# Fitting a nanobody to an acidic site on a gp18 domain protein

This site asks a binder to pair with many acidic side chains while also covering nonpolar patches and meeting the backbone of a strand. It belongs to a cyanophage baseplate Pam3 plug gp18 domain-containing protein from Listeria, and the binder is a nanobody.

Target sequence: MAIREYLPVDIDDIPERFDVDIEDETFIFQVNYNMSQKYYTIDLYSSDEDPIMLGEKLVLNESLWEGIYDERLPAPTLIPMDESGLAKAITPDNFMKTVFIFFDNIVQDLEPTLGEGDSDG

Starting nanobody: EVQLVESGGGVVQPGGSLRLSCAASGFTFVPYVMYWYRQAAGIERELIASINKGGSALYVDSVKGRFTISRDNSENTMYLQMNSLRAEDTGLYYCAAYVKSGGRLYKYWGQGTLVTVSS

Co-folded model of the target and the binder:
């Protein structure tokens, strides 16, 4: 199985705000922790600081902005996943230790064994 | 100026070992995460291991148990200990790192070091 890059959040700096380039486009991420409800959120802004999607809750094994088609979103899918296979939720005890927000940059296999479409992929 | 320089590549027989180093300079802070990639002829560059600031490491299945990534934050150096090398491990090995400067994350790449495993 291929491993993936993940969003390099510094848990000691949450709420953490940073610019990052994803596939030649600059985004501003802010990672927050809701102390009352005990979950993390992501606020996403364009490089001009215009909000794209605010308050996205991080849920284990659920892609960020799933089901939302908006061309302003980053090209790769971002998905929080647990490498230990044991976590039931994202917590301060496992975030950035065994639970990471992976970029889904799976290399597409263009070999015909899986019945691909007509794209030049 | 940030620079990543790989070293330790060479020619080794199957079953042998090599230790790669990636020396990072120009940082005022410890990199958030560092990576090893490799690229064999005719294949896309692949991520094979990562290690973050806290020392959490991930490996591609094909190297688990044979390769060990580590880092020395006081020396800003990352290592890849490669044991039980196989012909399919041949390739150009790159390091990469994310560094935060001025509120922005930057990704830097090294130039690569060549590993050849042949009988």
């Amino acid at each position: 199985m291929a491993i993936r890059e993940y969003l390099p959040v510094d848990i000691d700096d949450i709420p953490e705000r940073f610019d990052v380039d994803i596939e030649d486009e600059t985004f501003i991420f802010q990672v927050n922790y809701n102390m009352s409800q005990k979950y993390y959120t992501i606020d996403l802004y364009s490089s001009d600081e215009d909000p794209i999607m605010l308050g996205e809750k991080l849920v284990l094994n659920e892609s960020l902005w799933e089901g939302i088609y908006d061309e302003r979103l980053p090209a790769p899918t971002l998905i929080p996943m647990d490498e230990s296979g044991l976590a039931k939720a994202i917590t301060p005890d496992n975030f950035m230790k065994t639970v990471f927000i992976f970029f889904d940059n799976i290399v597409q296999d263009l070999e015909p064994t899986l019945g691909e479409g007509d794209s030049d992929g | 100026e940030v620079q990543l320089v790989e070293s330790g590549g060479g020619v080794v027989q199957p079953g042998g070992s090599l230790r790669l180093s990636c020396a990072a300079s120009g940082f005022t802070f410890v990199p958030y995460v560092m990576y090893w990639y490799r690229q064999a002829a005719g294949i896309e560059r692949e991520l094979i291991a990562s290690i973050n600031k806290g020392g959490s490491a991930l490996y591609v299945d094909s190297v688990k148990g044979r390769f060990t990534i580590s880092r020395d934050n006081s020396e800003n150096t990352m290592y890849l200990q490669m044991n039980s090398l196989r012909a399919e491990d041949t390739g150009l090995y790159y390091c990469a790192a994310y560094v935060k400067s001025g509120g922005r994350l930057y990704k830097y790449w090294g130039q690569g070091t060549l590993v050849t495993v042949s009988s």

All structures and outcomes here are predicted by a model, not measured in an experiment. Each step makes substitutions in the reference, meaning the best binder so far.

## Target Glu5 and the CDR2 face

Q: In step 1, are Asn52 to Thr and Lys107 to Ser expected to increase affinity for the target?

A: No; a large decrease is expected. In the reference, binder Asn52 hydrogen-bonds to the backbone of target Met96, and binder Lys107 forms a salt bridge with target Glu5. The variant cannot be placed reliably. Its shorter, uncharged side chains may fall short of those partners, though the two effects cannot be separated.

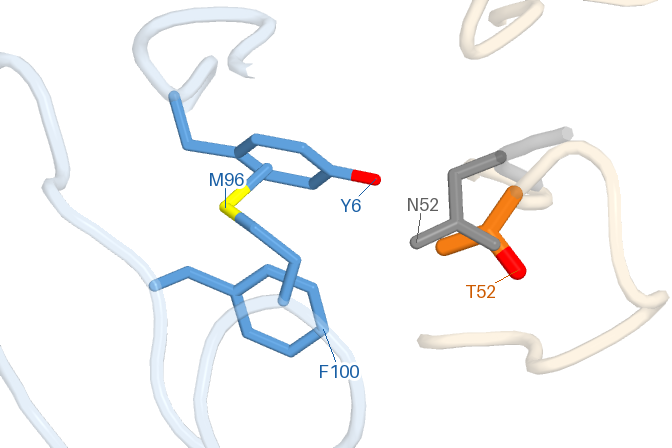
Asn52 to Thr overlaid on the earlier pose, with the old side chain gray, the new one orange, and target Tyr6, Met96 and Phe100 blue. The close-ups each come from a single predicted structure, whose polar contacts are dashed; a bond that most other predictions lack is treated as absent in the text.

Q: With Val99 to Ala and Lys107 to Arg, does the step 2 variant gain or lose affinity?

A: It gains predicted affinity and becomes the reference. Binder position 99 has no lasting target contact either way, and Arg107 only grazes target Glu5, where lysine made a salt bridge. Elsewhere, binder Tyr98 leaves target Pro8 to pack against and hydrogen-bond with Glu5. Binder Tyr35 gains a hydrogen bond to the backbone of target Tyr6, while binder Leu105 loses its packing on target Phe18. The benefit may therefore be indirect.

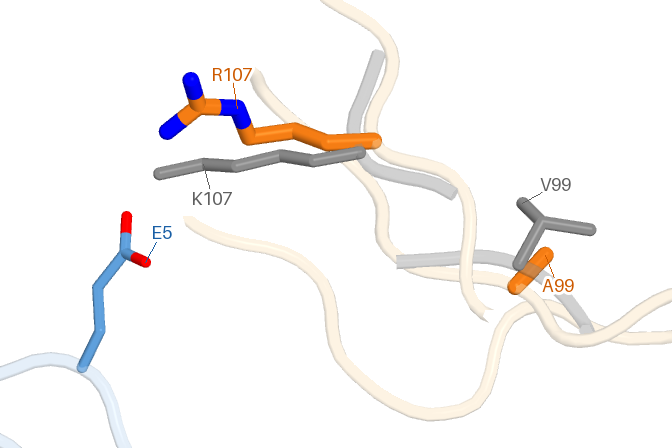
Lys107 to Arg and Val99 to Ala, with target Glu5.

Q: After Asn52 to Ser and Tyr98 to Ser in step 3, does the binder hold on as well as before?

A: No, it is predicted to hold on far less well, and no dependable pose emerges. Serine lacks the ring that binder Tyr98 laid against target Glu5, and at position 52 it may be too short to reach the backbone of target Met96.

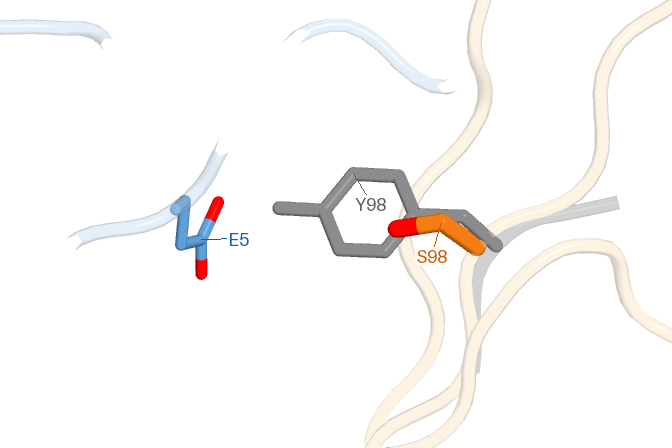
Tyr98 to Ser overlaid on the earlier pose, with target Glu5.

Q: Do Tyr35 to Lys and Arg104 to Lys damage binding in step 4?

A: They do; modelled binding suffers badly. Binder Tyr35 lay against target Glu5 and bonded to the Tyr6 backbone, while binder Arg104 rested on target Asp19 and paired with Asp21. The variant's placement is uncertain, which suggests that positive charge alone cannot replace side-chain shape on this acidic surface.

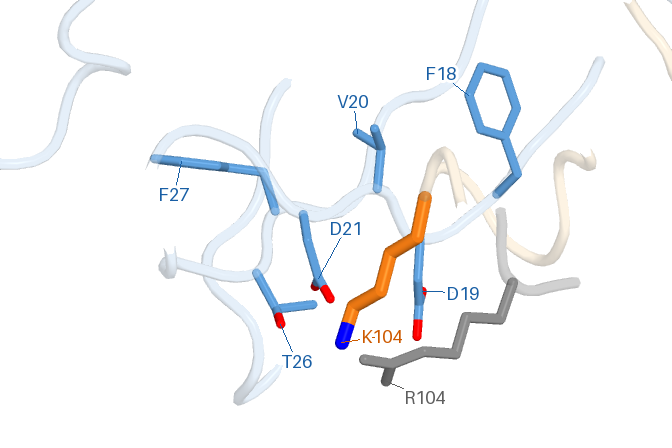
Arg104 to Lys overlaid on the earlier pose, with target Asp19, Asp21 and Thr26.

Q: Assume step 5 introduces Asn52 to Ser and Leu58 to Gln. Is binding predicted to drop?

A: Yes, it is predicted to drop steeply, leaving no credible pose. Binder Leu58 sat among target Ile3, Tyr6, Glu83, Phe100 and Phe102. A polar amide probably suits this largely hydrophobic patch poorly, although the bond from binder Asn52 to target Met96 is also at risk.

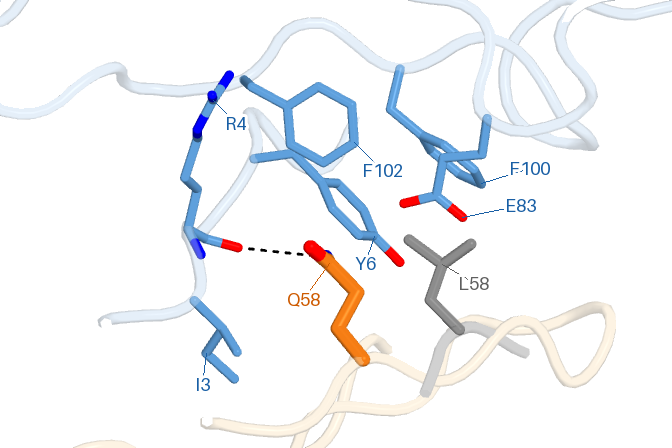
Leu58 to Gln, with target Ile3, Tyr6, Glu83, Phe100 and Phe102.

Q: Up, down or flat: how do Ala57 to Thr and Tyr59 to Leu affect binding in step 6?

A: Up, by prediction, and both join the reference. Binder position 57 makes no persistent target contact, and position 59 only brushes target Ile3 before and after. Binder Val60 loses its packing on that isoleucine. These contacts do not explain the gain.

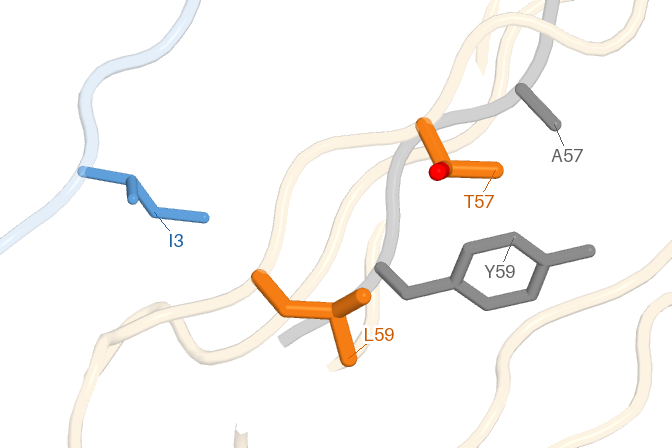
Tyr59 to Leu and Ala57 to Thr, with target Ile3.

## The acidic loop and neighbouring strand

Q: Are Tyr32 to Gln and Tyr98 to Ser expected to increase affinity in step 7?

A: No; a large decrease is expected. Binder Tyr32 rested on target Asp10, and binder Tyr98 engaged target Glu5. Both rings are removed together and the variant finds no reliable placement, so this step alone cannot say which matters.

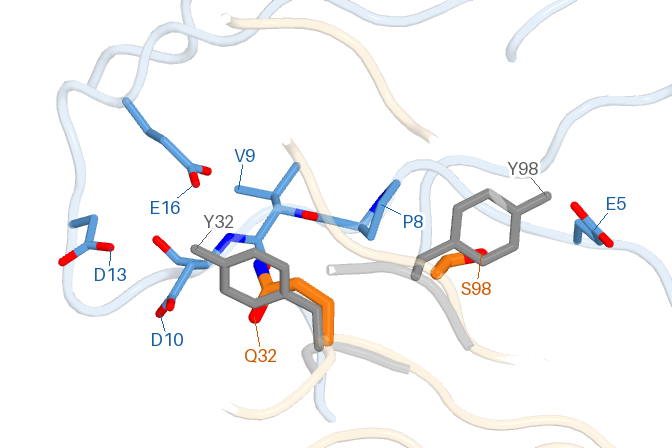
Tyr32 to Gln and Tyr98 to Ser overlaid on the earlier pose, with target Glu5, Pro8 and Asp10.

Q: Does step 8, Tyr32 to Asp with Tyr98 to Phe, gain or lose affinity?

A: It loses a great deal of predicted affinity, and its pose is unresolved. Phenylalanine keeps the ring but lacks the hydroxyl that can bond to target Glu5. Aspartate would put a negative charge beside target Asp10, so repulsion is another plausible cause.

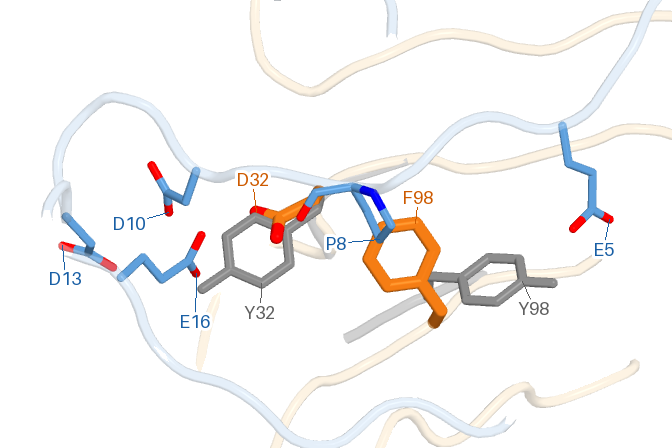
Tyr98 to Phe and Tyr32 to Asp overlaid on the earlier pose, with target Glu5, Pro8 and Asp10.

Q: With Tyr32 to Asp and Lys100 to Leu, does the step 9 variant hold on as well as the reference?

A: No, its computed hold is far weaker. Binder Lys100 paired with target Glu16, lay against Phe18 and bonded to the Pro8 backbone. In a shifted pose, the leucine meets target Glu83 and Phe102 instead, and binder Asp32 has no steady partner. Binder Tyr98 loses its packing on target Glu5, binder Arg107 loses the salt bridge it makes there in the current reference, and binder Asn52 loses a bond to target Tyr6. A more negative binder probably fits this acidic region poorly.

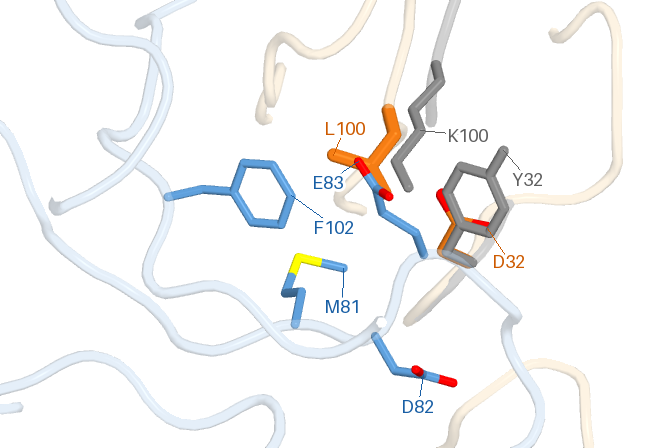
Lys100 to Leu and Tyr32 to Asp, with the old binder overlaid on the new pose near target Glu83 and Phe102.

Q: In step 10, do Tyr32 to Lys, Leu58 to Lys and Arg104 to Leu damage binding?

A: They do; predicted binding suffers severely, with no trustworthy pose. Lysine near target Asp10 looks reasonable. However, binder Lys58 would bring charge against target Tyr6 and Phe102, and binder Leu104 cannot form a salt bridge with target Asp21. Either could outweigh any benefit.

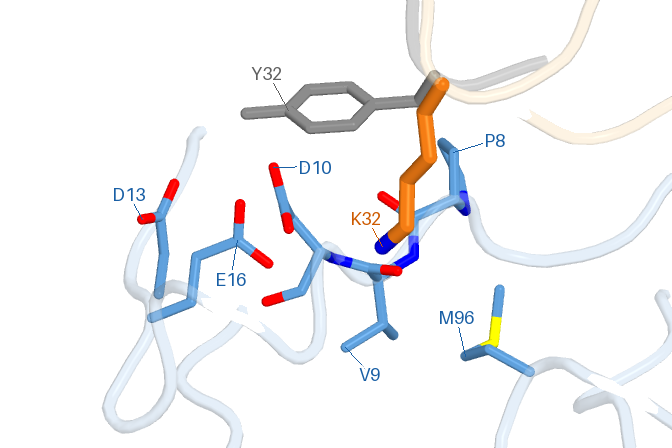
Tyr32 to Lys overlaid on the earlier pose, with target Asp10, Asp13 and Glu16.

Q: Suppose step 11 introduces Tyr98 to His and Gly103 to Pro. Is binding predicted to drop?

A: Yes, a sharp drop is predicted, and the pose is in doubt. Binder Gly103 made a backbone-to-backbone hydrogen bond with target Asp19. Proline lacks an amide hydrogen and restricts the backbone, so it may disrupt that pairing. Histidine may also fail to reproduce tyrosine's fit.

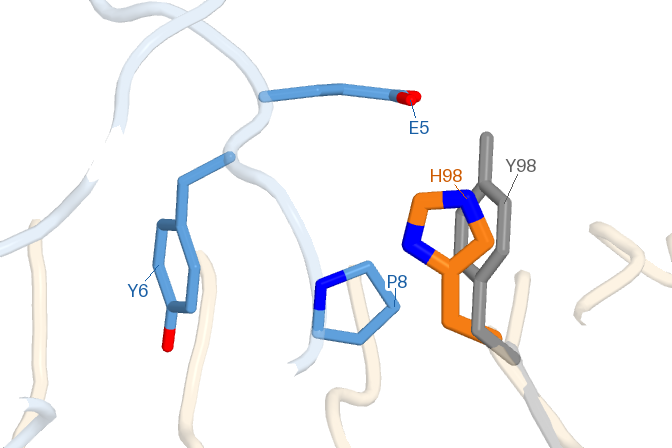
Tyr98 to His overlaid on the earlier pose, with target Glu5, Tyr6 and Pro8.

## The nonpolar patches and their rims

Q: Are Tyr35 to Ile and Ser56 to Phe expected to raise affinity in step 12?

A: No; a large fall is expected. Binder Ile35 only skims target Glu5 and lacks tyrosine's bond to the target Tyr6 backbone. Binder Phe56 still touches target Lys97 but loses serine's hydrogen bond to its backbone. The pose shifts, adding contact with target Pro8 while giving up some with Ile3, Glu5 and Tyr6. Nonpolar bulk appears a poor exchange for these hydrogen bonds.

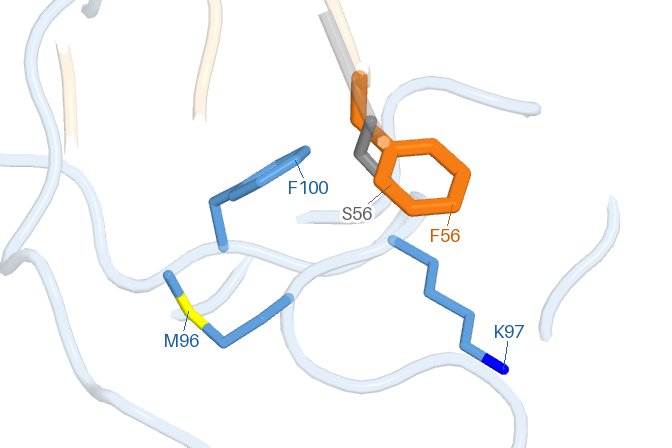
Ser56 to Phe, with target Met96, Lys97 and Phe100.

Q: After Leu58 to Arg and Lys100 to Leu in step 13, does the binder hold on equally well?

A: No, it is modelled as holding on far less well and cannot be positioned with confidence. Arginine could in principle pair with target Glu83, but it replaces a nonpolar contact with target Tyr6 and Phe102. Binder Leu100 also forfeits the salt bridge to target Glu16.

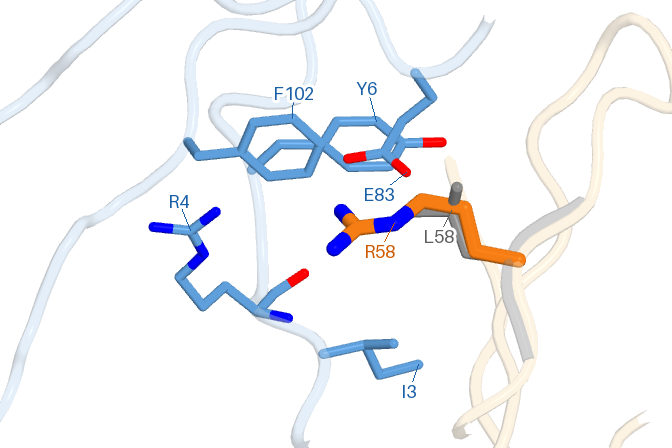
Leu58 to Arg overlaid on the earlier pose, with target Tyr6, Glu83 and Phe102.

Q: Do Ser56 to Thr and Leu105 to Val harm binding in step 14?

A: They do; computed binding suffers greatly. Binder Val105 keeps leucine's contacts with target Pro8, Phe18 and Val20 and its backbone bond to Asp19. Binder Thr56 leaves target Lys97 and just brushes Glu83, while binder Asn52 loses its bond to target Tyr6. The visible losses point to position 56, although the smaller valine may also pack less well.

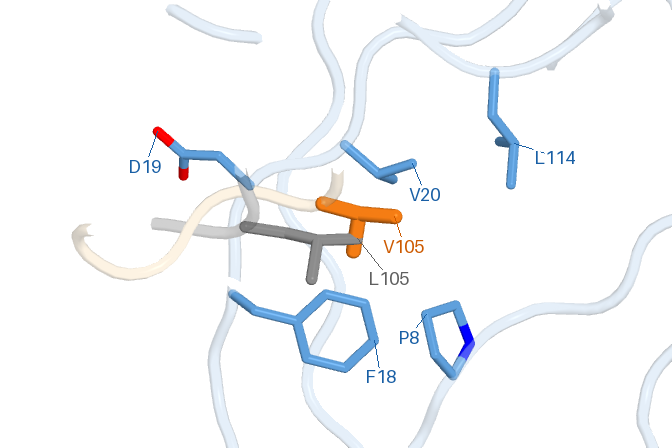
Leu105 to Val, with target Pro8, Phe18, Asp19 and Val20.

Q: Assume Leu58 to Asn, Leu59 to Tyr and Tyr98 to His in step 15. Is binding predicted to drop?

A: Yes, it is predicted to drop heavily. Binder Asn58 touches target Ile3 and hydrogen-bonds to Glu83, but abandons Tyr6 and Phe102. Binder His98 lies on target Pro8 instead of Glu5, and binder Tyr35 loses its bond to the target Tyr6 backbone. Binder position 59 still grazes target Ile3. The new hydrogen bond apparently cannot cover these losses.

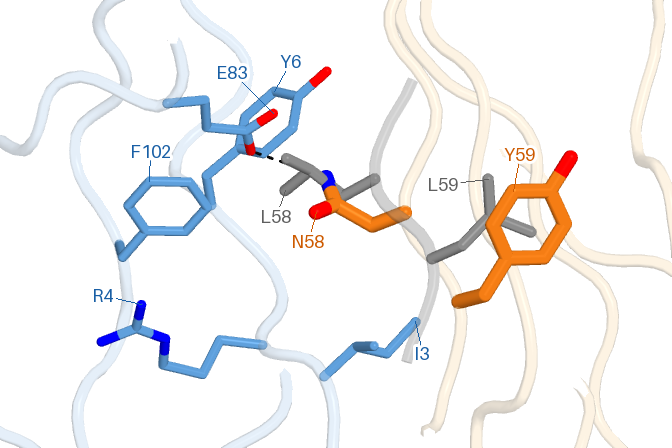
Leu58 to Asn and Leu59 to Tyr, with target Ile3, Tyr6, Glu83 and Phe102.

## The acidic partners of CDR1 and CDR3

Q: Up, down or flat: what do Leu59 to Tyr and Arg107 to Thr do to binding in step 16?

A: Far down, by prediction, with no convincing pose. Threonine cannot replace the salt bridge from binder Arg107 to target Glu5. That seems the likelier cause, since earlier references had well-defined poses with Tyr59, but neither substitution is tested alone.

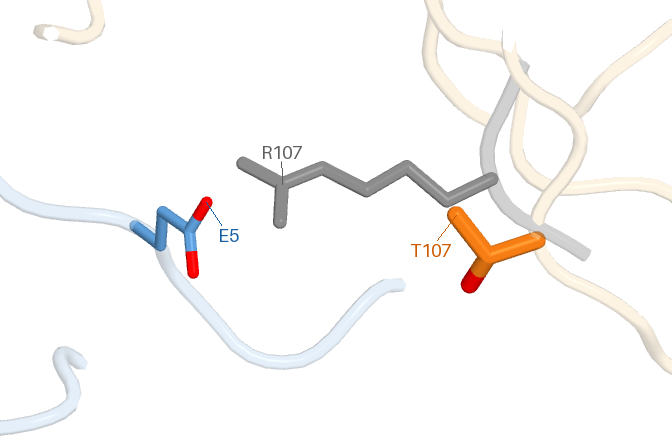
Arg107 to Thr, with target Glu5.

Q: In step 17, are Phe29 to Ser, Tyr32 to Gln and Tyr106 to Asn expected to increase affinity?

A: Yes, an increase is expected, and all three enter the reference. Binder Gln32 rests on target Asp10 as tyrosine did, while positions 29 and 106 have no stable target contact before or after. Binder Val33 and Tyr98 settle onto target Pro8, with Tyr98 releasing target Glu5, and binder Tyr35 loses its bond to the target Tyr6 backbone. These exchanges do not clearly explain the gain. Tolerance of Gln32 here does suggest that Ser98 was the main problem in step 7.

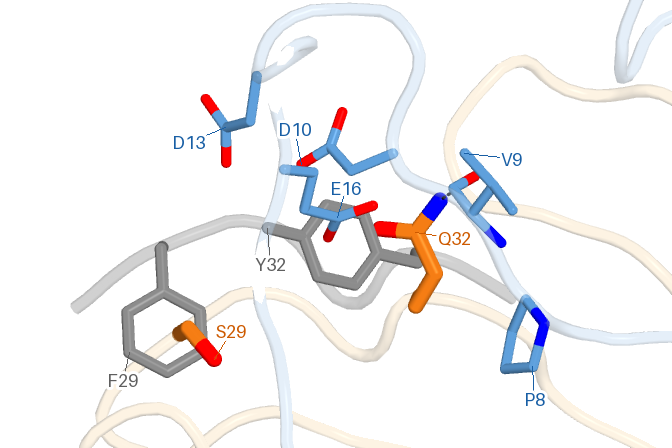
Tyr32 to Gln and Phe29 to Ser, with target Pro8, Asp10 and Glu16.

Q: With Ser50 to Arg, Arg104 to Gln and Leu105 to Asp, does step 18 gain or lose affinity?

A: It loses predicted affinity by a wide margin. Binder Arg50 packs against target Tyr6 and pairs with Glu83, where serine made only glancing contacts. Binder Gln104 hydrogen-bonds to target Asp19 but gives up the Asp21 salt bridge. Binder Asp105 keeps target Phe18, loses Pro8, Val20 and the Asp19 backbone bond, and lies near the like-charged Glu16. The pose shifts, and the disruption along this strand probably outweighs the new salt bridge.

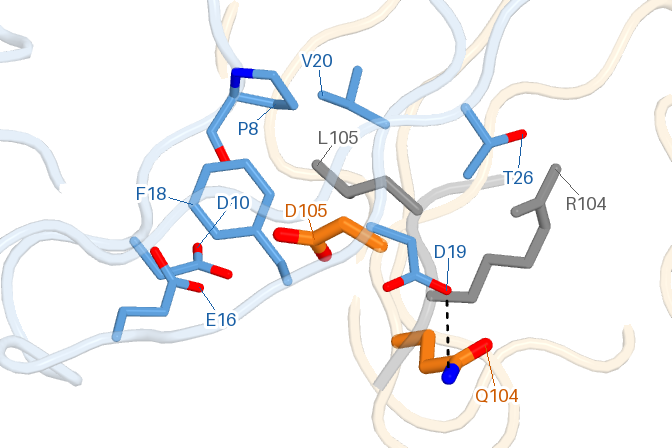
Leu105 to Asp and Arg104 to Gln, with target Glu16, Phe18, Asp19 and Val20.

## The whole interface

The best design comes from step 17 and is predicted to be far better than the start, with a confidently modelled interface. It carries Phe29 to Ser, Tyr32 to Gln, Ala57 to Thr, Tyr59 to Leu, Val99 to Ala, Tyr106 to Asn and Lys107 to Arg.

Final nanobody: EVQLVESGGGVVQPGGSLRLSCAASGFTSVPQVMYWYRQAAGIERELIASINKGGSTLLVDSVKGRFTISRDNSENTMYLQMNSLRAEDTGLYYCAAYAKSGGRLNRYWGQGTLVTVSS

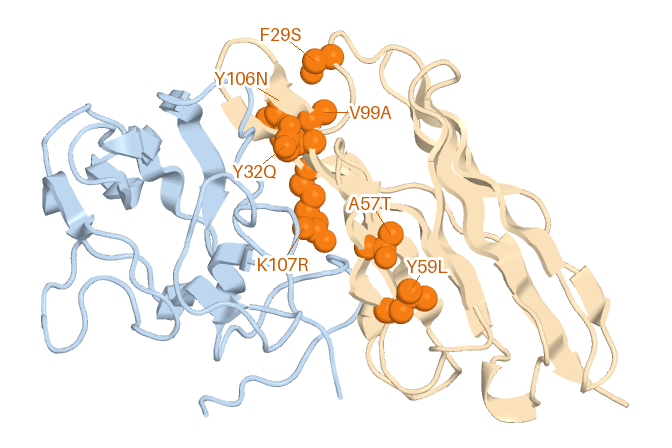
The final complex, with the target pale blue, the binder pale orange, and side chains that differ from the start as orange spheres.

Because substitutions always come in groups, preferences at single positions are inferences. The predictions favor leucine on both nonpolar patches: binder Leu58 against target Ile3, Tyr6 and Phe102, and binder Leu105 against target Pro8, Phe18 and Val20. Around these, they favor long, positive side chains, with binder Lys100 meeting target Asp13 and Glu16, Arg104 meeting target Asp21, and Arg107 meeting target Glu5. Binder Lys53, never varied, pairs with target Asp10.

They also favor keeping binder Asn52, Ser56 and Gly103 for hydrogen bonds to the target backbone, along with tyrosines at 35 and 98. Binder position 32 accepts tyrosine or glutamine. The predicted gains come mostly with substitutions outside the main contacts. The models argue against acidic residues at binder positions 32 and 105, polar or charged residues at 58, added bulk at 56, and giving up the established salt bridges.